# Reshaping a three-helix minibinder for a DPANN toxin-antitoxin translational repressor

The target is the cytotoxic translational repressor of a toxin-antitoxin stability system from the DPANN group, possibly one domain of it. The binder is a 73-residue minibinder.

Target sequence: MYEIILSDKAKKQLKKLQKSVGKRITNSLERLRIRPHSHIKKLVNSPYFSFRVGDHRIILRVNKGKLIIVVINIGPREKVYN

Starting binder sequence: MSKKQKRMIKEAARLIKMLAKKGRRTGDKEELSMVNGFLKALKKAIKYYSSLKEIRKLLNDVENVADVFLNDQ

Structure prediction before any mutation:
């Protein structure tokens, strides 16, 4: 089983979310402990992956050798840039 | 390279520049690492005339990261 580690940034982001949204993300992350690769998409030319939970997207890094998943960033799937 | 491929490369480059600017401002090593990876992929796409499918994957990945990092709270 993979160990799930939240970066300091991800911890702060999770605390800012409404409780119900945070619980949904946490519950979805637990699924990654057993079979992460069936749920995550690898980003081109990088060791990073994306994972969708409802209206949010999670950026994470996977270390297969140590069975560790590091959650890097959590954000809304909202396009606000120009 | 087709007009569609060129348009997608242009958009990916624009978003990568925005991500790079943010990463330099925040000093976040993970953001900068992703930007460097995307920039290398972009350069390869231009140099080797990558297929529409490969360019679309690059743009989609850059957009997915931009959605999270440029909306970062």
């Amino acid at each position: 089983m993979y160990e799930i580690i939240l970066s300091d940034k991800a911890k702060k982001q999770l605390k800012k979310l409404q409780k119900s949204v945070g619980k949904r993300i946490t519950n979805s992350l637990e699924r990654l402990r057993i079979r992460p690769h069936s749920h995550i998409k690898k980003l081109v030319n990088s060791p990073y992956f994306s994972f969708r939970v409802g209206d949010h997207r999670i950026i994470l890094r996977v270390n297969k050798g140590k069975l560790i998943i590091v959650v890097i960033n959590i954000g809304p799937r909202e396009k606000v840039y120009n | 390279m087709s007009k569609k491929q060129k348009r997608m490369i242009k958009e990916a480059a624009r978003l990568i520049k925005m991500l790079a600017k943010k990463g330099r401002r925040t000093g976040d090593k993970e953001e900068l690492s992703m930007v460097n990876g995307f920039l290398k992929a972009l350069k390869k796409a231009i140099k080797y005339y990558s297929s529409l499918k490969e360019i679309r994957k690059l743009l989609n990945d850059v957009e997915n990261v931009a959605d999270v990092f440029l909306n970062d709270q």

## The site and the starting interface

The binder covers a mixed surface. The target offers K9 and Q13 on a helix, strand residues including Y48, R57, I59, R61 and N73, and two loop stretches, K42 to N45 and E78 to N82. It is rich in positive charge, with greasy and aromatic patches between.

Three binder helices meet it. On helix 1, L15 and M18 pack on the target's Y81. On helix 2, E30 hydrogen-bonds to Y48 and pairs with R61, E31 pairs with K9, and F38 packs on V44. On helix 3, V65 packs on L43, N64 hydrogen-bonds to R57, and V68 and F69 cover I59 and N73.

Everything said here about binding, structures and outcomes alike, is computed rather than measured. Each candidate is compared with the reference, the best design so far.

## E30K and F38Y

This candidate carries two mutations on helix 2, E30K and F38Y, and is a far poorer predicted binder; the reference stays. In the reference, E30 bonds to the target's Y48 and pairs with R61, while F38 packs on V44. The model gives no reliable placement for either new side chain. Lysine would put a positive charge near R61, a likely problem, but the pair cannot be separated.

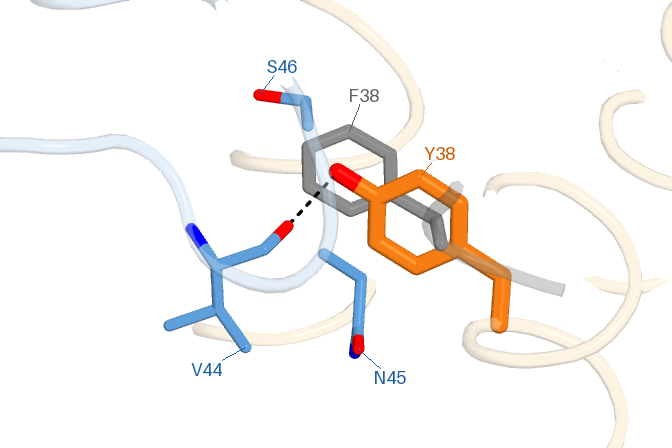
Close-up of F38Y near the target's V44, N45 and S46, with the old side chain gray, the new one orange and the target's residues blue. These views use one predicted model apiece and draw its polar contacts as dashes; the text follows the consensus of the predictions, so the two can differ.

## V65I

With V65I on helix 3, the modelled interface deteriorates badly, and the reference is kept. V65 packs on the target's L43. Isoleucine is just as greasy but slightly larger, and its position cannot be trusted in the model. A tight fit at this spot is a plausible reading, though the contacts do not prove it.

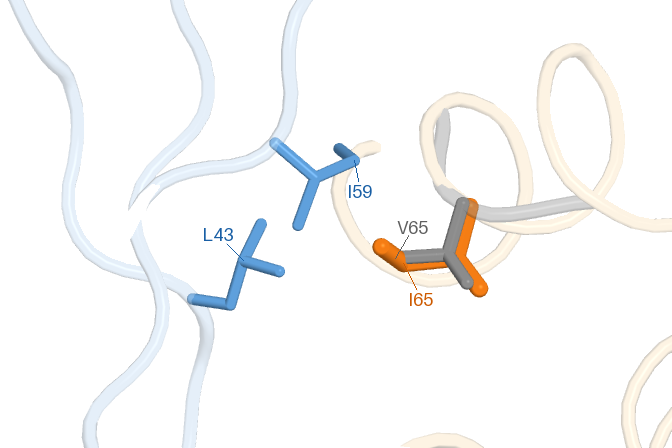
Close-up of V65I with the target's L43 and I59.

## E31F

The mutation E31F comes out behind in the prediction, so the reference does not change. E31 on helix 2 forms a salt bridge with the target's K9; F31 loses it and only grazes Y48. Its neighbor E30 also trades its side-chain bond to Y48 for a backbone one and stops packing there. F38 gains contact with L43. The loss of a negative charge facing K9 probably matters most.

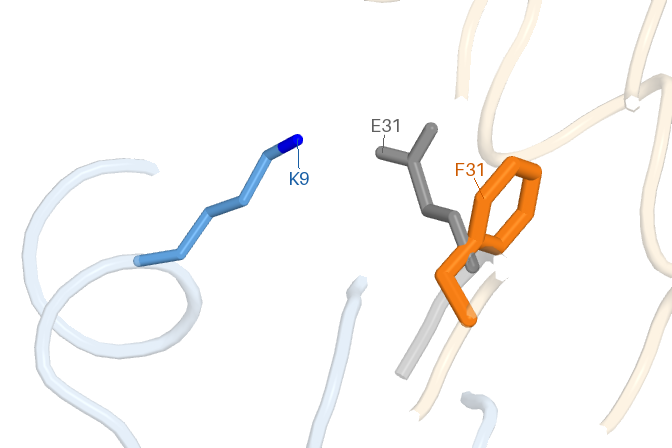
Close-up of E31F beside the target's K9.

## K57L and D67S

Two helix 3 mutations, K57L and D67S, together give a poorer predicted binder, and the reference stands. The K57 side chain hydrogen-bonds to the backbone of the target's K42 and packs on V44; D67 hydrogen-bonds to Y81. Neither replacement is placed with confidence. Leucine cannot make a side-chain hydrogen bond, which may contribute, but the share of each mutation is unknown.

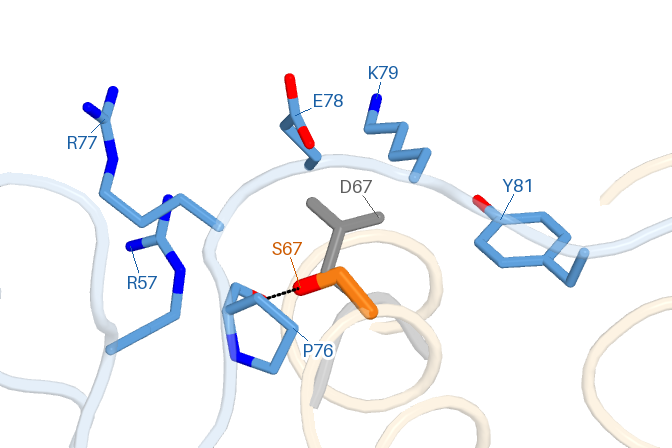
Close-up of D67S with the target's R57, P76, R77, E78, K79 and Y81.

## E30I and F69P

For E30I on helix 2 combined with F69P on helix 3, predicted binding is reduced, and the reference remains. I30 still packs on the target's Y48 and I72 but gives up the hydrogen bond to Y48 and the salt bridge with R61. P69 no longer packs on I59 and N73, and makes only slight contact with E78. The whole binder shifts, and N64 loses its bond to R57. Proline suits the middle of a helix poorly, a possible cause, though the two mutations are not tested apart.

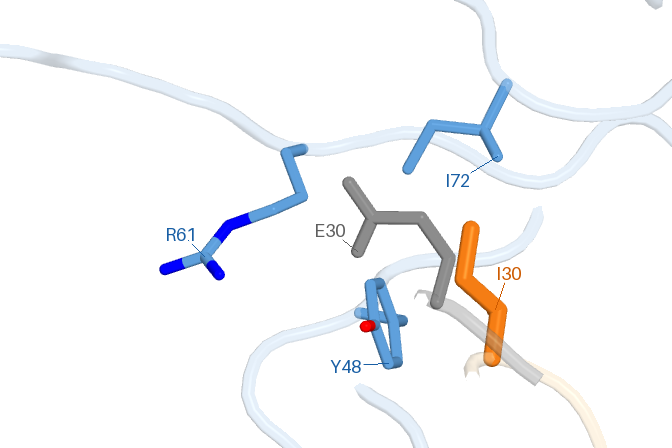
Close-up of E30I with the target's Y48, R61 and I72.

## K44E

K44E, on helix 2, is a better predicted binder and becomes the new reference. K44 has no steady contact with the target, and E44 merely brushes N45. Meanwhile D61 stops packing on V44. The contacts therefore do not explain the gain; swapping a positive charge for a negative one near a lysine-rich target may help.

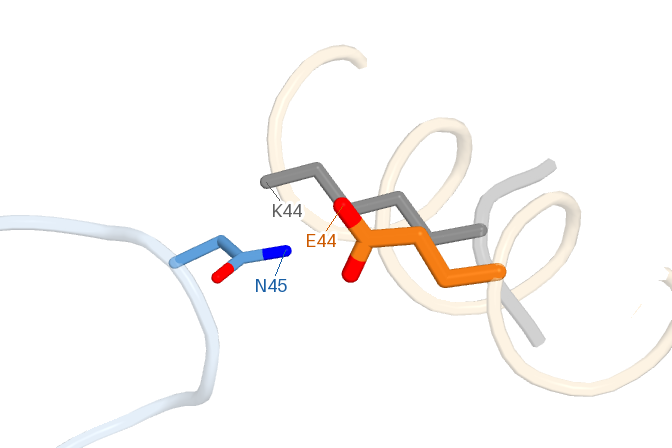
Close-up of K44E near the target's N45.

## E30D and V68N

The next candidate joins E30D on helix 2 to V68N on helix 3. The modelled interface improves, and both mutations are carried forward. D30 keeps every contact E30 had: the hydrogen bond to the target's Y48, packing on Y48 and I72, and the salt bridge with R61. N68 gives up packing on I74 and G75, but its side chain hydrogen-bonds to N73 and to the backbone of R57. Nearby, D67 gains a salt bridge with R57. The new polar contacts around R57 and N73 are the likeliest source of the gain, although E30D may share in it.

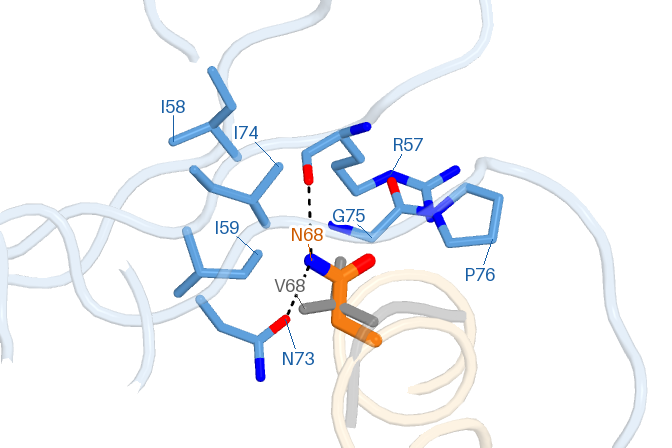
Close-up of V68N with the target's R57, I58, I59, N73, I74, G75 and P76.

## L15R

L15R on helix 1 makes a far poorer predicted binder, and the reference holds. L15 packs on the target's Y81. Arginine is longer and charged, and the model finds no dependable position for it. Replacing a greasy contact with a charge probably costs the helix its hold on this aromatic ring.

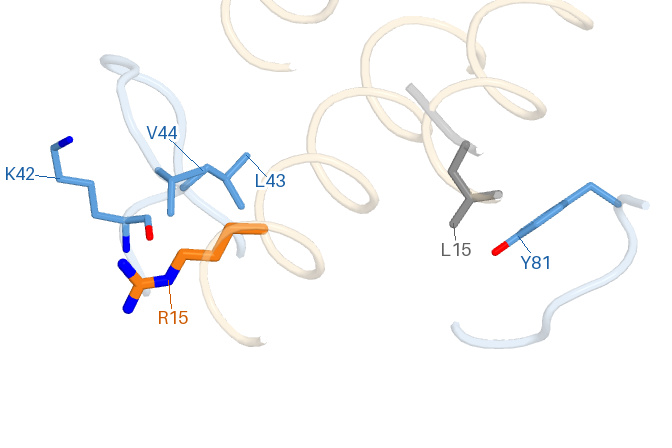
Close-up of L15R, laid onto the earlier design's pose, with the target's K42, L43, V44 and Y81.

## N64M

Predicted binding is sharply reduced by N64M on helix 3, leaving the reference in place. N64 hydrogen-bonds to the target's R57 through both its side chain and its backbone, and packs on it. M64 still packs on R57 and adds S50, yet both hydrogen bonds are gone. Extra greasy contact apparently does not make up for the lost polar ones.

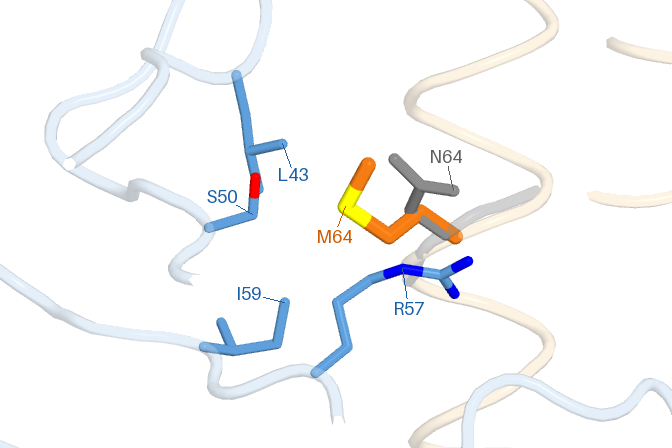
Close-up of N64M with the target's L43, S50, R57 and I59.

## S33D and N68S

S33D on helix 2 and N68S on helix 3 arrive together, and this candidate comes out behind in the prediction; the reference is retained. D33 packs on the target's Y48 just as S33 does. S68 keeps only its packing on I59, losing the hydrogen bonds to N73 and to the backbone of R57. N64 also drops its backbone bond to R57. Serine's shorter side chain may fall short of these partners, but S33D cannot be cleared of blame.

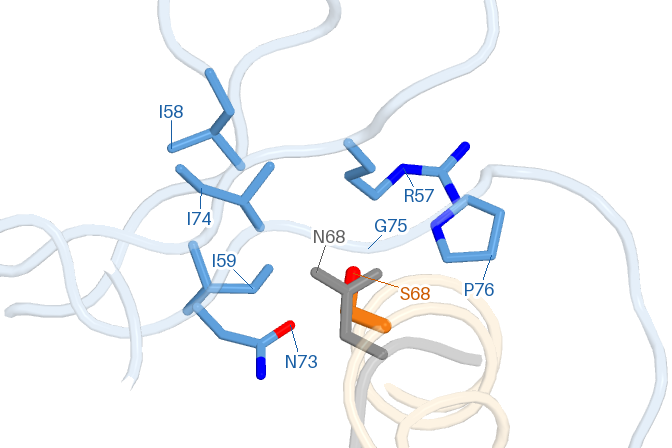
Close-up of N68S with the target's R57, I58, I59, N73, I74, G75 and P76.

## E31K

E31K, on helix 2, comes out far behind in the prediction, and the reference is unchanged. E31 has no steady contact in the current reference, and K31 is not placed reliably, so the contacts give no direct explanation. A positive charge in the neighborhood of the target's K9 is a reasonable suspect.

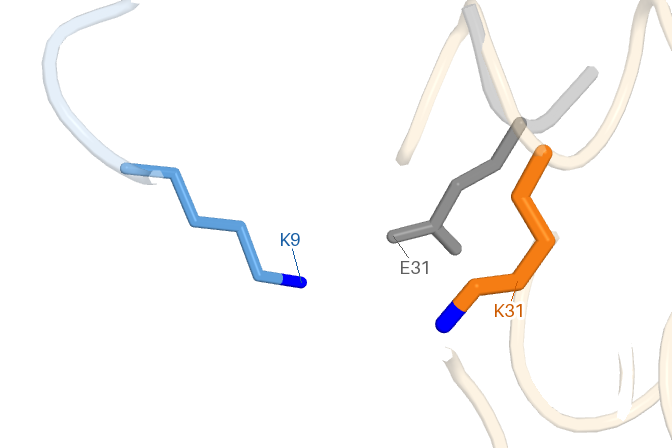
Close-up of E31K near the target's K9.

## F38Y and D67E

F38Y on helix 2 returns, now with D67E on helix 3. The modelled interface deteriorates severely, and the reference survives. F38 packs on the target's V44; D67 pairs with R57 and contacts Y81, including a hydrogen bond. Neither new side chain has a trustworthy position. Tyrosine adds a polar group to a greasy contact and glutamate adds length, and either could be at fault.

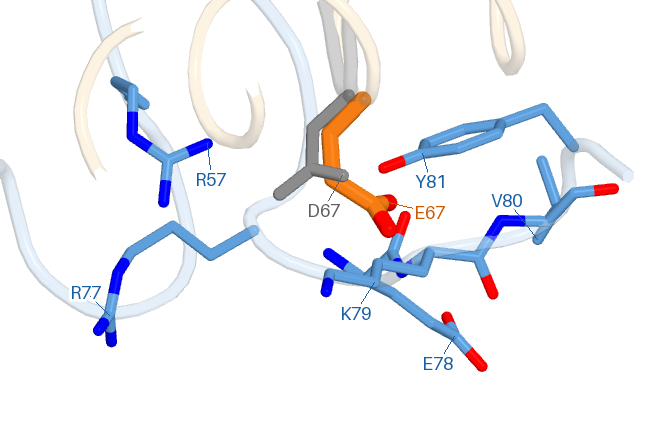
Close-up of D67E, laid onto the earlier design's pose, with the target's R57, R77, E78, K79, V80 and Y81.

## S33E and D72Q

S33E on helix 2 and D72Q in the loop after helix 3 together yield a better predicted binder, and both enter the new reference. E33 packs on the target's P47 and Y48, hydrogen-bonds to Y48 and forms a salt bridge with R61, where S33 only packed on Y48. D30 loses its own salt bridge with R61 in exchange. Q72 swaps a salt bridge with K9 for a hydrogen bond to Q13. The longer side chain at 33 plausibly helps by reaching more of the target, but the gain belongs to the pair.

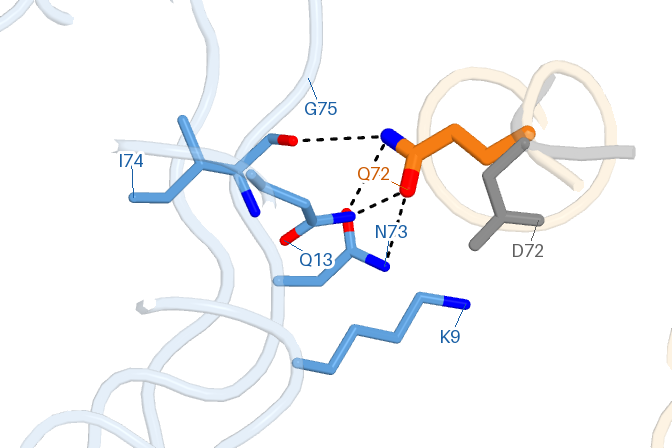
Close-up of D72Q with the target's K9, Q13, N73, I74 and G75.

## K57R

Predicted binding is essentially unchanged by K57R on helix 3, so the reference keeps K57. R57 of the binder preserves the side-chain hydrogen bond to the backbone of the target's K42 and adds packing on V44, while A41 gives up its own packing there. Both side chains are long and positive, which fits the near-equal result.

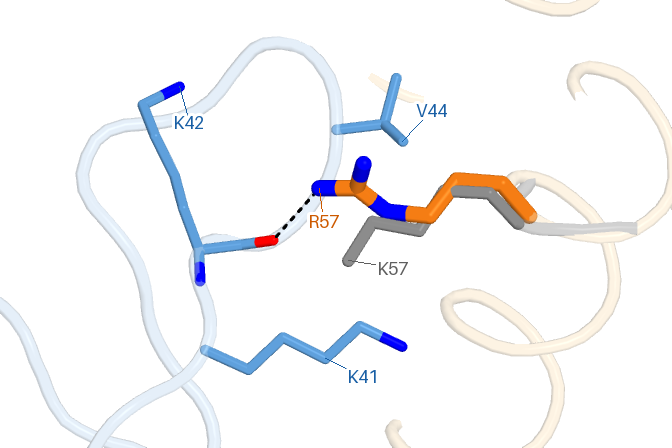
Close-up of K57R with the target's K41, K42 and V44.

## E33Q

E33Q, on helix 2, leaves the prediction about level, and the reference keeps E33. Q33 still packs on the target's P47 and Y48 and hydrogen-bonds to Y48; only the salt bridge with R61 disappears. That charge pair therefore seems to add little here beyond the contacts the two side chains share.

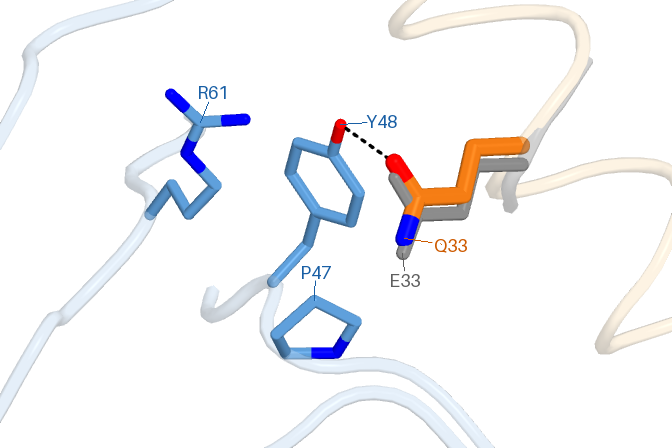
Close-up of E33Q with the target's P47, Y48 and R61.

## A41I and L58I

A41I on helix 2 and L58I on helix 3 produce a far poorer predicted binder, and the reference is not replaced. A41 packs on the target's V44, and L58 makes only faint contact with it. Neither isoleucine is placed convincingly. The added bulk at 41 may crowd the helix against the target, though L58I could equally be responsible.

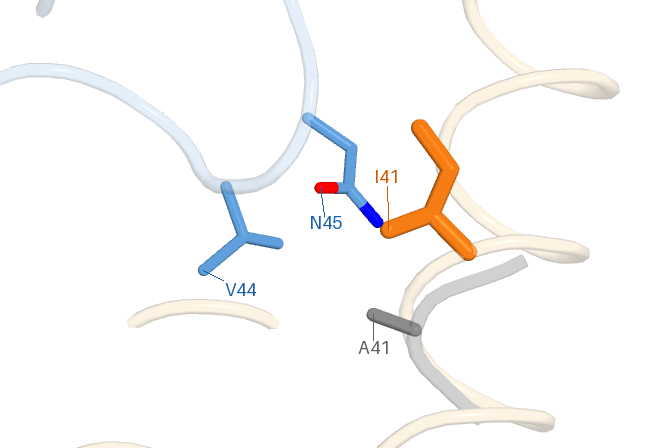
Close-up of A41I, laid onto the earlier design's pose, with the target's V44 and N45.

## The final design

The best design is the reference set by S33E and D72Q. It also carries K44E, E30D and V68N, and is a far better predicted binder than the start.

Final binder sequence: MSKKQKRMIKEAARLIKMLAKKGRRTGDKDELEMVNGFLKALKEAIKYYSSLKEIRKLLNDVENVADNFLNQQ

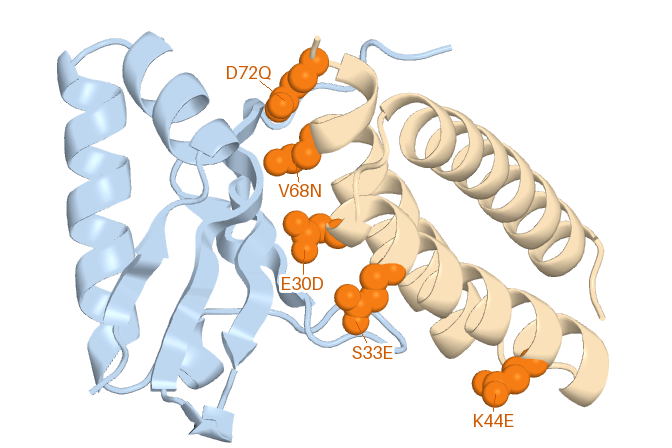
The whole final complex, with the target pale blue, the binder pale orange, and the side chains that differ from the start shown as orange spheres.

## What this target wants from a binder

The predictions favor a compact greasy core with well-placed polar groups around it. L15 should stay greasy against the target's Y81, and V65 should stay valine against L43, since even isoleucine fares far worse. Phenylalanine at 38 is the safer choice against V44: tyrosine fails twice, though always with a partner mutation. Small A41 also looks worth keeping, with the same caution.

Around the target's R57 and N73, polar side chains do well. N64 is the clearest case, because methionine alone is heavily penalized. Asparagine at 68 and aspartate at 67 look favorable, but their evidence comes from paired mutations.

Helix 2 should present negative charge to the target's basic surface. Glutamate at 31 outperforms both phenylalanine and lysine, and glutamate at 44 outperforms lysine. An acid at 30 appears in every reference, while lysine and isoleucine there occur only in losing pairs. At 33, a long polar side chain that reaches Y48 seems useful, and glutamate and glutamine are predicted to be about equal. At 57, lysine and arginine serve equally well.

What to avoid, on these predictions, is positive charge at 31, charge in place of L15, and added bulk at 65. Proline at 69 is also a poor bet, though it was tried only alongside E30I.